Changing a nanobody against a virulence factor domain-containing protein

The target is a virulence factor domain-containing protein: MAEVTVVFWRDIPAQVIVGKGRRGAKVQLTERFEQAIDRCAMKIGAKDADAYLAEWRKAPPYEAEGEQEDVARREAARLEAEYDTERLKALIASDGWAKA

The starting nanobody, numbered sequentially along its chain: QVQLVESGGALVQPGGSLRLSCAASGFTVRDYSMRWYRQAPGKEREWVAAIKGERGGTTYEDSVKGRFTISRDDARNTVYLQMNSLKPEDTAVYYCAALDLYIDEDTGLFIAVFHWGQGTQVTVSS

Backbone model:
Amino acid sequence: MAEVTVVFWRDIPAQVIVGKGRRGAKVQLTERFEQAIDRCAMKIGAKDADAYLAEWRKAPPYEAEGEQEDVARREAARLEAEYDTERLKALIASDGWAKA
Amino acid sequence: QVQLVESGGALVQPGGSLRLSCAASGFTVRDYSMRWYRQAPGKEREWVAAIKGERGGTTYEDSVKGRFTISRDDARNTVYLQMNSLKPEDTAVYYCAALDLYIDEDTGLFIAVFHWGQGTQVTVSS
């Protein structure tokens, strides 16, 4: 079993980490997620880097079967499918937050 | 050990151009969100531009759009900021930064850290 952590900026996912430390397997989601985060973060840009940094968070970790690198790729692919273009448009429209 | 070294800052006249470089070691710039920030005297550090992702998607702060271009040379592991049509308001120390996200092996805590270079001074004056 491998421990999976999905990293978000606000409610936009960005990275899958499997394991701990700098040696853990990491997969960044594709550039459309980073672009969505940047669009939202530019609205913070008049503030400072600390305000931007404070919005990064981890989701509660969960376990998945497999090798760390395979798990990281598989979970990233699942997130790519779950967060389609329309969902990212909605997140951008709400400044990175999922609607309550 | 992650290291970012900026270079290319200089004194230039208004309307002039300048290219800043940020040489990275200890990680691969293609895998990270690479950013330029600047800090004018007496002001807070502000974001300027970012480049990220496999295709090098870019974003810019409104006041520099059309004048500044961020780019990346993956083979040299280096990020650039091309600055055109420089104005006195662009006078600042320019910092290269990378966002590093990981889970601390000992504590299990999530860590989000900016790695900063030392900065390079850009002065725009007559």

Every structure and every shift in binding described here is predicted, not measured.

The first round makes Arg35Ser in the binder's CDR1, where arginine forms a salt bridge with target Asp38 and a hydrogen bond with target Tyr52. The variant is predicted to perform far better than the starting design and becomes the baseline. Serine makes no lasting contact, but binder Asp31 and Trp47 gain backbone hydrogen bonds, so the benefit may come from the interface settling differently.

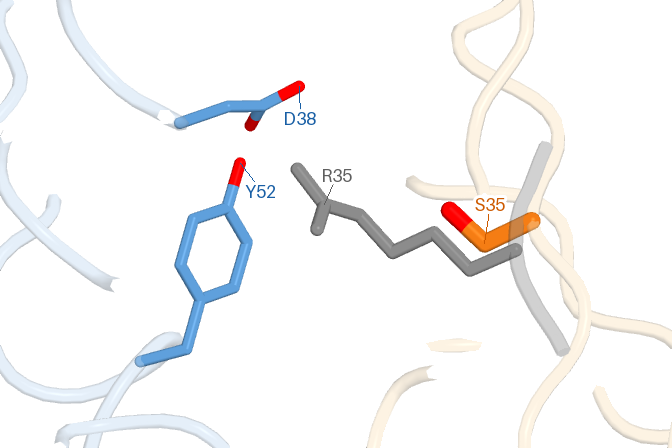
Arg35Ser beside target Asp38 and Tyr52, with the old side chain gray, the new one orange and target residues blue. Throughout, dashed lines are the polar contacts of just the one model drawn; the text follows the consensus of the predictions, so the two can differ.

Round two combines Tyr32Val, Ser33Asp and Phe110Arg. Binder Tyr32 grazes target Gln28, Ser33 hydrogen-bonds to target Glu34, and Phe110 in CDR3 rests against target Val7, Trp56, Arg57 and Lys58. Introducing these changes sharply decreases predicted affinity, and no reliable binding arrangement emerges. Both new charges would face like charges, though no single change can be blamed.

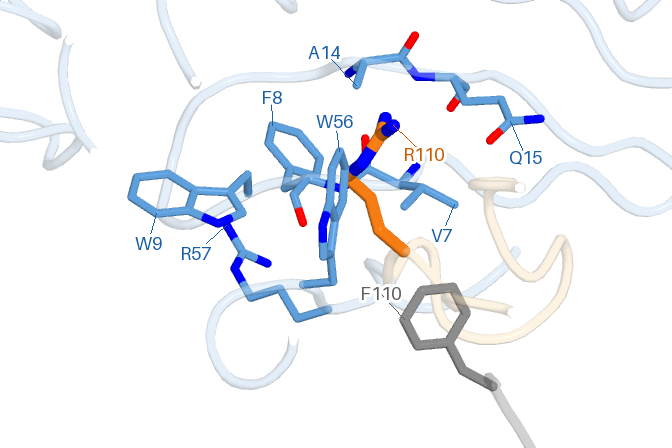
Phe110Arg overlaid on the baseline pose, near target Val7, Trp56 and Arg57.

Next come Tyr32Leu, Leu101His and Phe110Asp. The newly tested residue, binder Leu101, touches target Gln15 and Trp56, and its backbone bonds to target Lys26. Once these changes are made, the modelled interaction is severely undermined. The binder cannot be placed with confidence, plausibly because polar groups replace hydrophobic ones around target Trp56.

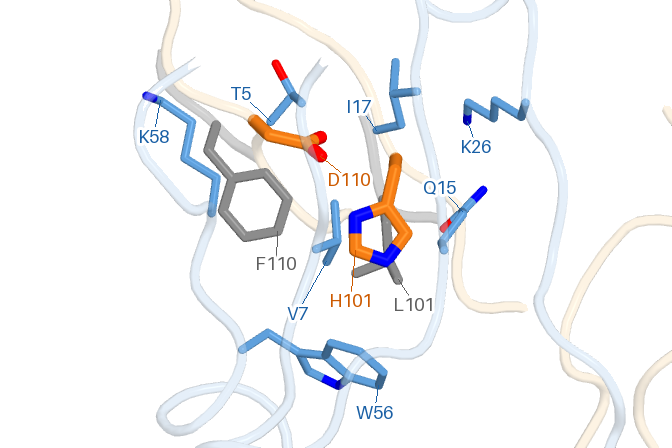
Phe110Asp and Leu101His overlaid on the baseline pose, near target Val7, Gln15 and Trp56.

Round four looks at Asp100Trp, replacing a CDR3 aspartate that pairs with target Arg22 and Lys26. The prediction is greatly reduced binding, without a dependable pose. Tryptophan is bulky and cannot form salt bridges, so it probably suits this positive patch poorly.

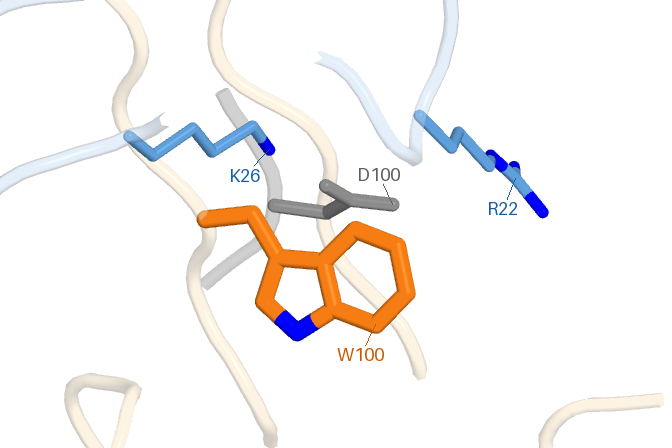
Asp100Trp overlaid on the baseline pose, near target Arg22 and Lys26.

Ile103Phe alters a CDR3 residue that lies against target Ile17 and Lys20 and pairs backbones with target Gly21. In its presence, predicted binding appears much diminished. The pose is uncertain, but a rigid ring may not fit where the backbones come so close.

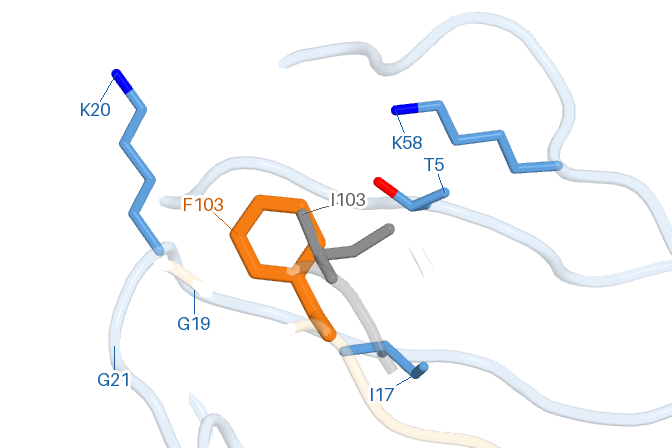
Ile103Phe near target Ile17, Lys20 and Gly21.

Ala112Phe enlarges a CDR3 residue that touches target Trp56. The variant is predicted to perform far worse than the baseline and yields no trustworthy pose. The space that holds a methyl group likely cannot take a ring.

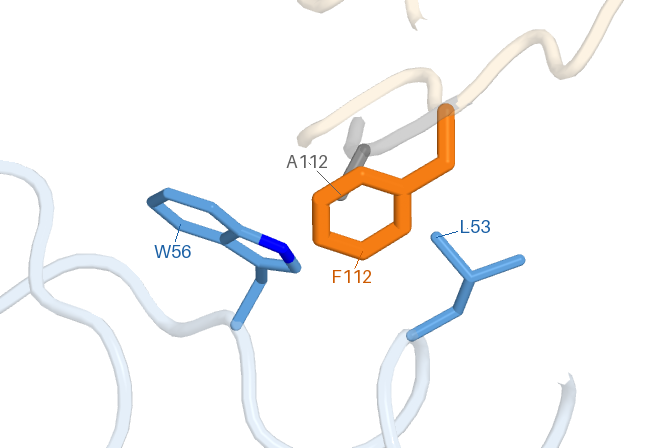
Ala112Phe near target Leu53 and Trp56.

Round seven makes Lys52Tyr in CDR2, where the baseline's lysine touches target Glu34 and forms a salt bridge with target Asp38. Introducing it increases predicted affinity, and it joins Arg35Ser in the baseline. The tyrosine lies along target Glu31, Glu34 and Gln35 and hydrogen-bonds to Asp38. Covering more of this helix while keeping a polar link seems to outweigh the lost charge pair.

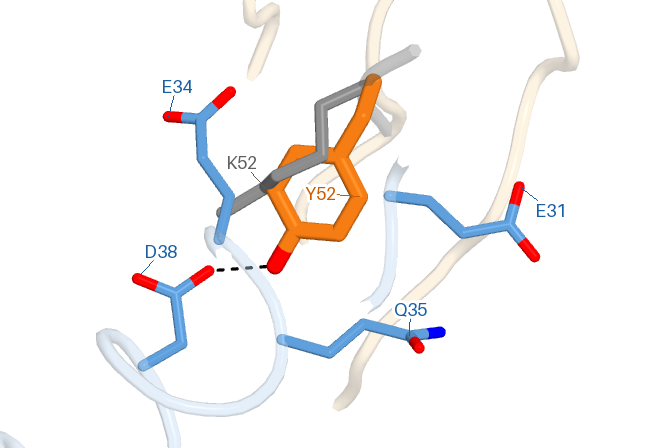
Lys52Tyr near target Glu31, Glu34, Gln35 and Asp38.

Phe114Leu replaces a CDR3 ring that meets target Ala49, Tyr52 and Leu53. Once it is made, the modelled interaction is roughly preserved, and the baseline stays. Leucine still reaches target Ala49 and Leu53, which suggests that a smaller hydrophobic group suffices.

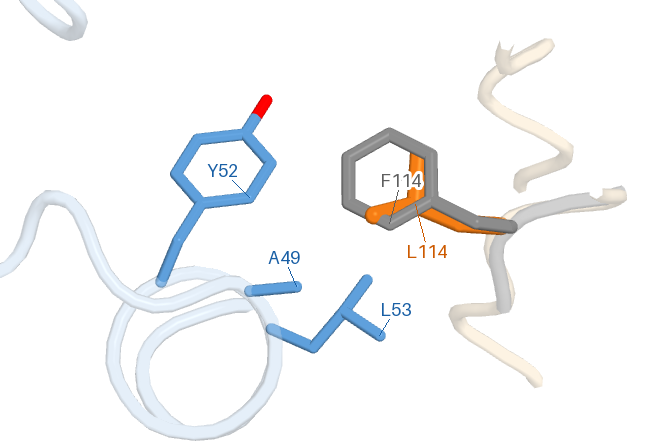
Phe114Leu near target Ala49, Tyr52 and Leu53.

Round nine looks at Val113Ala, at a CDR3 position that only brushes target Leu53. The prediction is essentially no effect on binding, and the change is set aside. Alanine makes the same glancing contact, so valine's extra bulk probably contributes little.

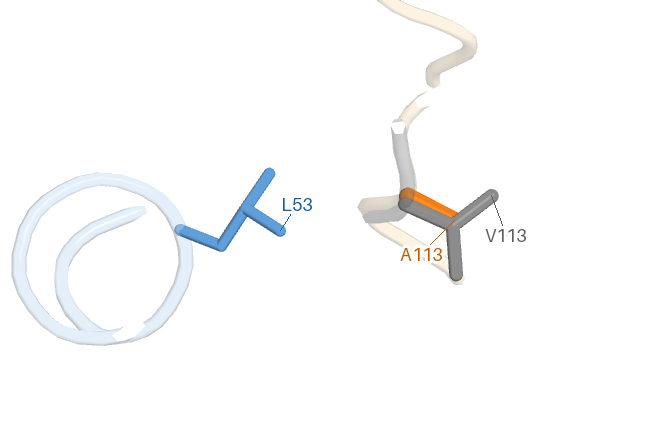
Val113Ala near target Leu53.

Leu101Val shortens the CDR3 residue that leans on target Trp56 and bonds through its backbone to target Lys26. With valine present, predicted binding appears diminished. The backbone bond survives but the Trp56 contact disappears, suggesting that this side chain needs reach as well as hydrophobicity.

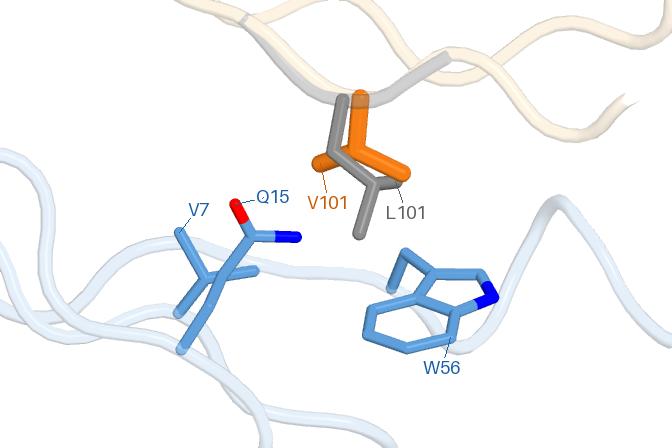
Leu101Val near target Val7, Gln15 and Trp56.

Thr28Ala changes a CDR1 residue with no persistent hold on the target. The variant is predicted to perform on par with the baseline and is not adopted. Alanine also stays clear of the target, which fits the result.

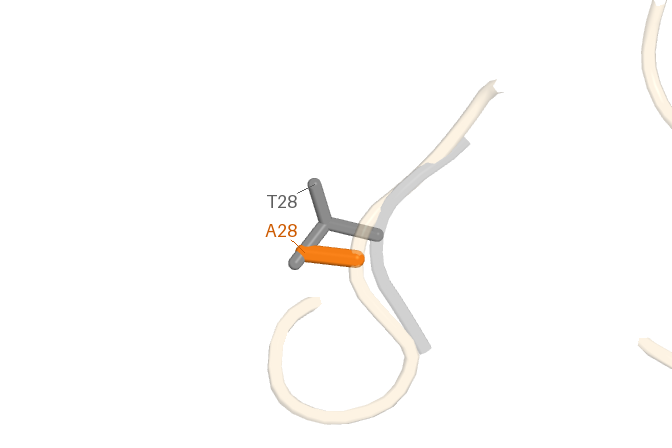
Thr28Ala, with no target residue near enough to draw.

Round twelve combines Gly53Tyr and Thr59Leu in CDR2 with Phe110Tyr. Binder Gly53 skims target Gln28, Thr59 skims target Gln35, Asp38 and Met42, and Phe110 occupies its site by target Trp56. Introducing the set greatly decreases predicted affinity. Both new CDR2 residues gain contacts, while binder Tyr110 keeps target Val7 and Trp56 but loses Arg57 and Lys58. The added hydroxyl may fit poorly, or the larger CDR2 residues may displace the binder; this round cannot separate the two.

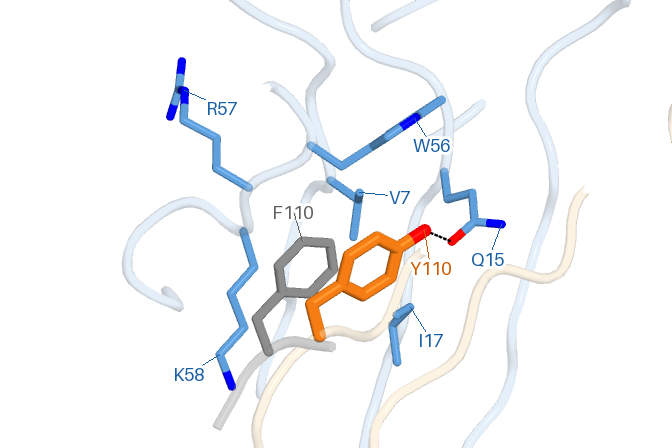
Phe110Tyr near target Val7, Trp56, Arg57 and Lys58.

Round thirteen combines Thr28Ala, Ser35Arg and Phe114Leu. Binder Thr28 and Ser35 have no stable contacts, and Phe114 meets target Ala49, Tyr52 and Leu53. Once these changes are made, the modelled interaction is strengthened, and all three enter the baseline. Binder Arg35 recovers its bonds to target Asp38 and Tyr52, while Leu114 touches target Leu53.

The other two changes are neutral alone, which makes arginine a tempting explanation, but it is not isolated here, and removing it helps in round one. One reading is that it competes for target Asp38 when binder position 52 is lysine, yet coexists well with tyrosine. A change's value can depend on its neighbours.

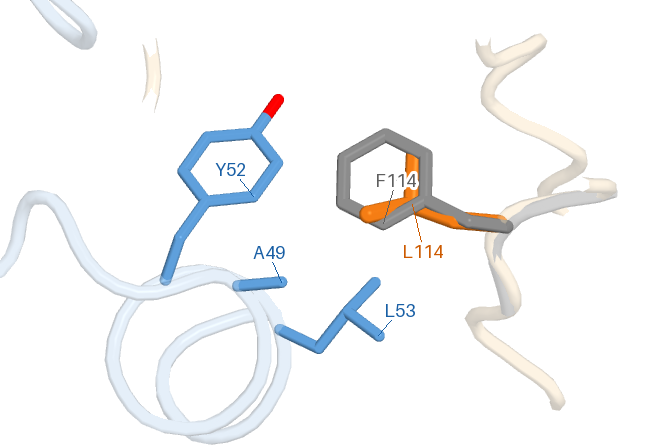
Phe114Leu, part of the combination, near target Ala49, Tyr52 and Leu53.

Round fourteen looks at Leu99Phe, at another CDR3 contact with target Trp56. The prediction is reduced binding. The ring additionally reaches target Tyr52 and Leu53, but binder Arg35 loses its hydrogen bond to target Tyr52, and binder Asp100 its salt bridge to target Lys26. The extra bulk seems to cost more in polar links than it returns.

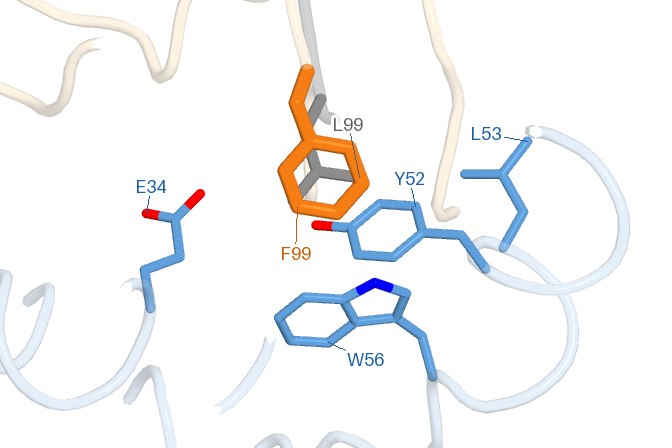
Leu99Phe near target Tyr52, Leu53 and Trp56.

Leu101Phe revisits the binder leucine against target Gln15 and Trp56. In its presence, predicted binding appears unaffected, and leucine stays. Phenylalanine keeps the existing contacts and adds target Val7. Taken with the valine result, this suggests that reaching Trp56 matters and further size adds little.

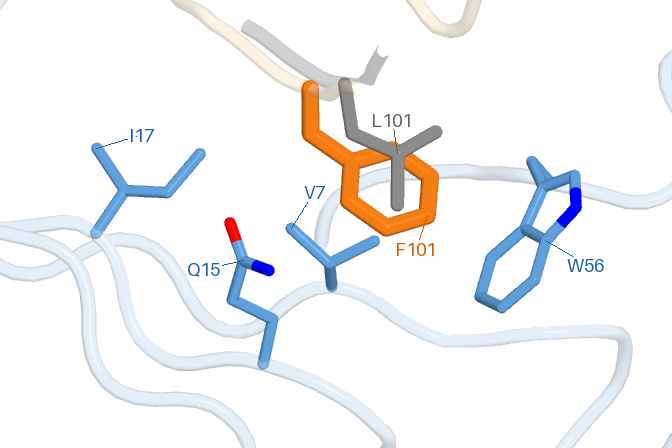
Leu101Phe near target Val7, Gln15 and Trp56.

Ser33Asn replaces the CDR1 serine that hydrogen-bonds to target Glu34. The variant is expected to perform about as well as the baseline, which stands. Asparagine keeps that bond and lies against the glutamate, so either neutral donor appears to serve.

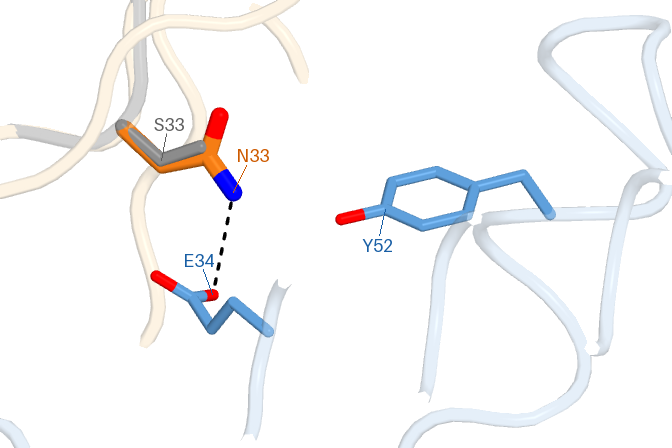
Ser33Asn near target Glu34 and Tyr52.

Tyr102Asp changes a CDR3 residue in faint contact with target Ile17 and Lys26. Introducing it leaves predicted affinity about unchanged, and it is not kept. Aspartate remains peripheral. Binder Glu105 gains a salt bridge to target Arg23 as binder Asp100 loses its own to target Lys26, and these may offset each other.

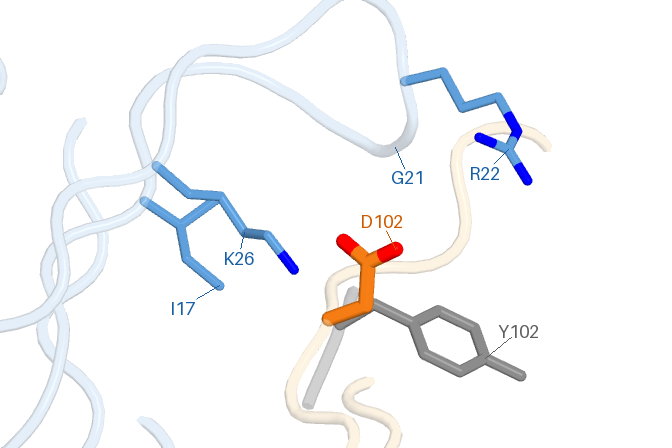
Tyr102Asp near target Ile17, Gly21 and Lys26.

Round eighteen combines Tyr52Lys, Gly53Ser and Tyr102Thr. Binder Tyr52 spans the target helix from Glu31 to Asp38, while binder Gly53 and Tyr102 make only light contact. Once these changes are made, the modelled interaction is heavily undermined. Lysine forms salt bridges with target Glu34 and Asp38 but misses Gln35, serine bonds to target Gln28, and threonine stays marginal. Losing the ring and again pairing lysine with binder Arg35 may be responsible, though the combination leaves this open.

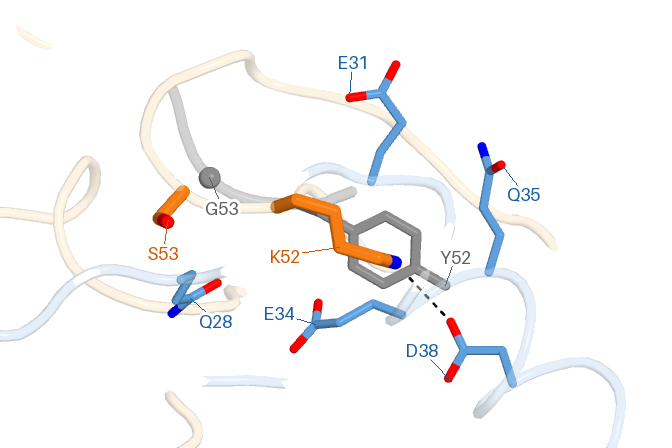
Tyr52Lys and Gly53Ser near target Gln28, Glu31, Glu34 and Asp38.

Tyr52Asp replaces only that binder tyrosine on the target helix. In its presence, predicted binding appears greatly diminished. Aspartate loses target Gln35 and Asp38 and sits close to target Glu34, so repulsion probably compounds the lost coverage.

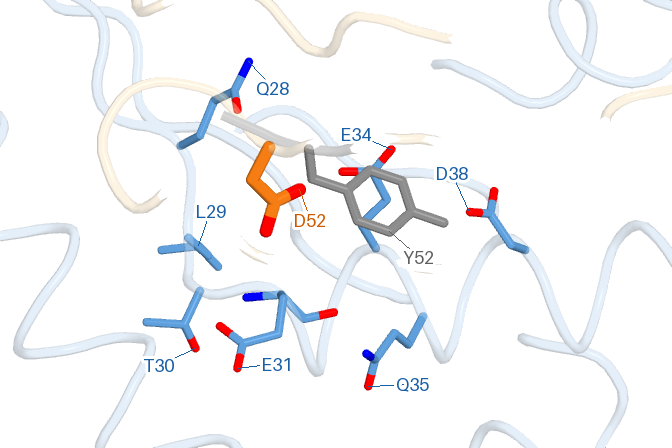
Tyr52Asp near target Glu31, Glu34, Gln35 and Asp38.

The best design overall comes from round thirteen. It carries Thr28Ala, Lys52Tyr and Phe114Leu, with its original Arg35 restored. It is predicted to bind far better than the start, with a confidently modelled interface.

Its sequence: QVQLVESGGALVQPGGSLRLSCAASGFAVRDYSMRWYRQAPGKEREWVAAIYGERGGTTYEDSVKGRFTISRDDARNTVYLQMNSLKPEDTAVYYCAALDLYIDEDTGLFIAVLHWGQGTQVTVSS

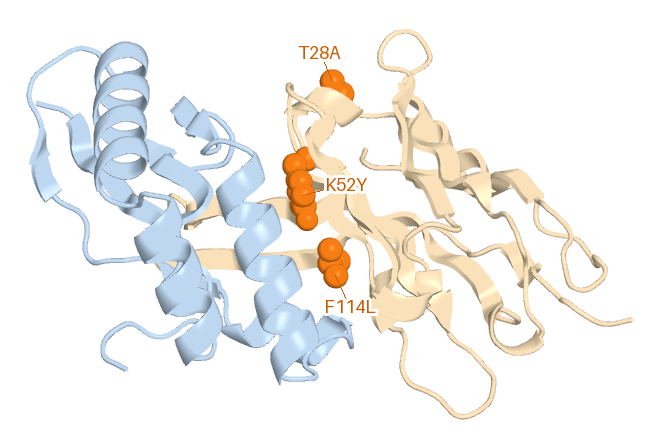
The final complex, with the target pale blue, the binder pale orange and side chains that differ from the start as orange spheres.

The predictions favor a binder that surrounds target Trp56 with closely fitted hydrophobic CDR3 side chains: leucine at 99, leucine or phenylalanine at 101, and a small alanine at 112. Binder Phe110 also looks worth keeping, although it is only ever replaced alongside other changes. Nearby, they favor binder Asp100 facing target Lys26, and binder Ile103 where the backbones pair.

On the target's acidic helix, they favor tyrosine at binder position 52 and accept serine or asparagine at 33. Binder Arg35 pairs with target Asp38 in the best design, but is disfavored in the starting design, which has lysine at 52. Binder positions 28, 102, 113 and 114 tolerate the smaller residues tried.

The predictions argue against large rings at binder positions 99, 100, 103 and 112, a shorter side chain at 101, and negative charge at 52. Added contacts alone do not ensure better predicted binding, so weigh each against what the rest of the interface loses.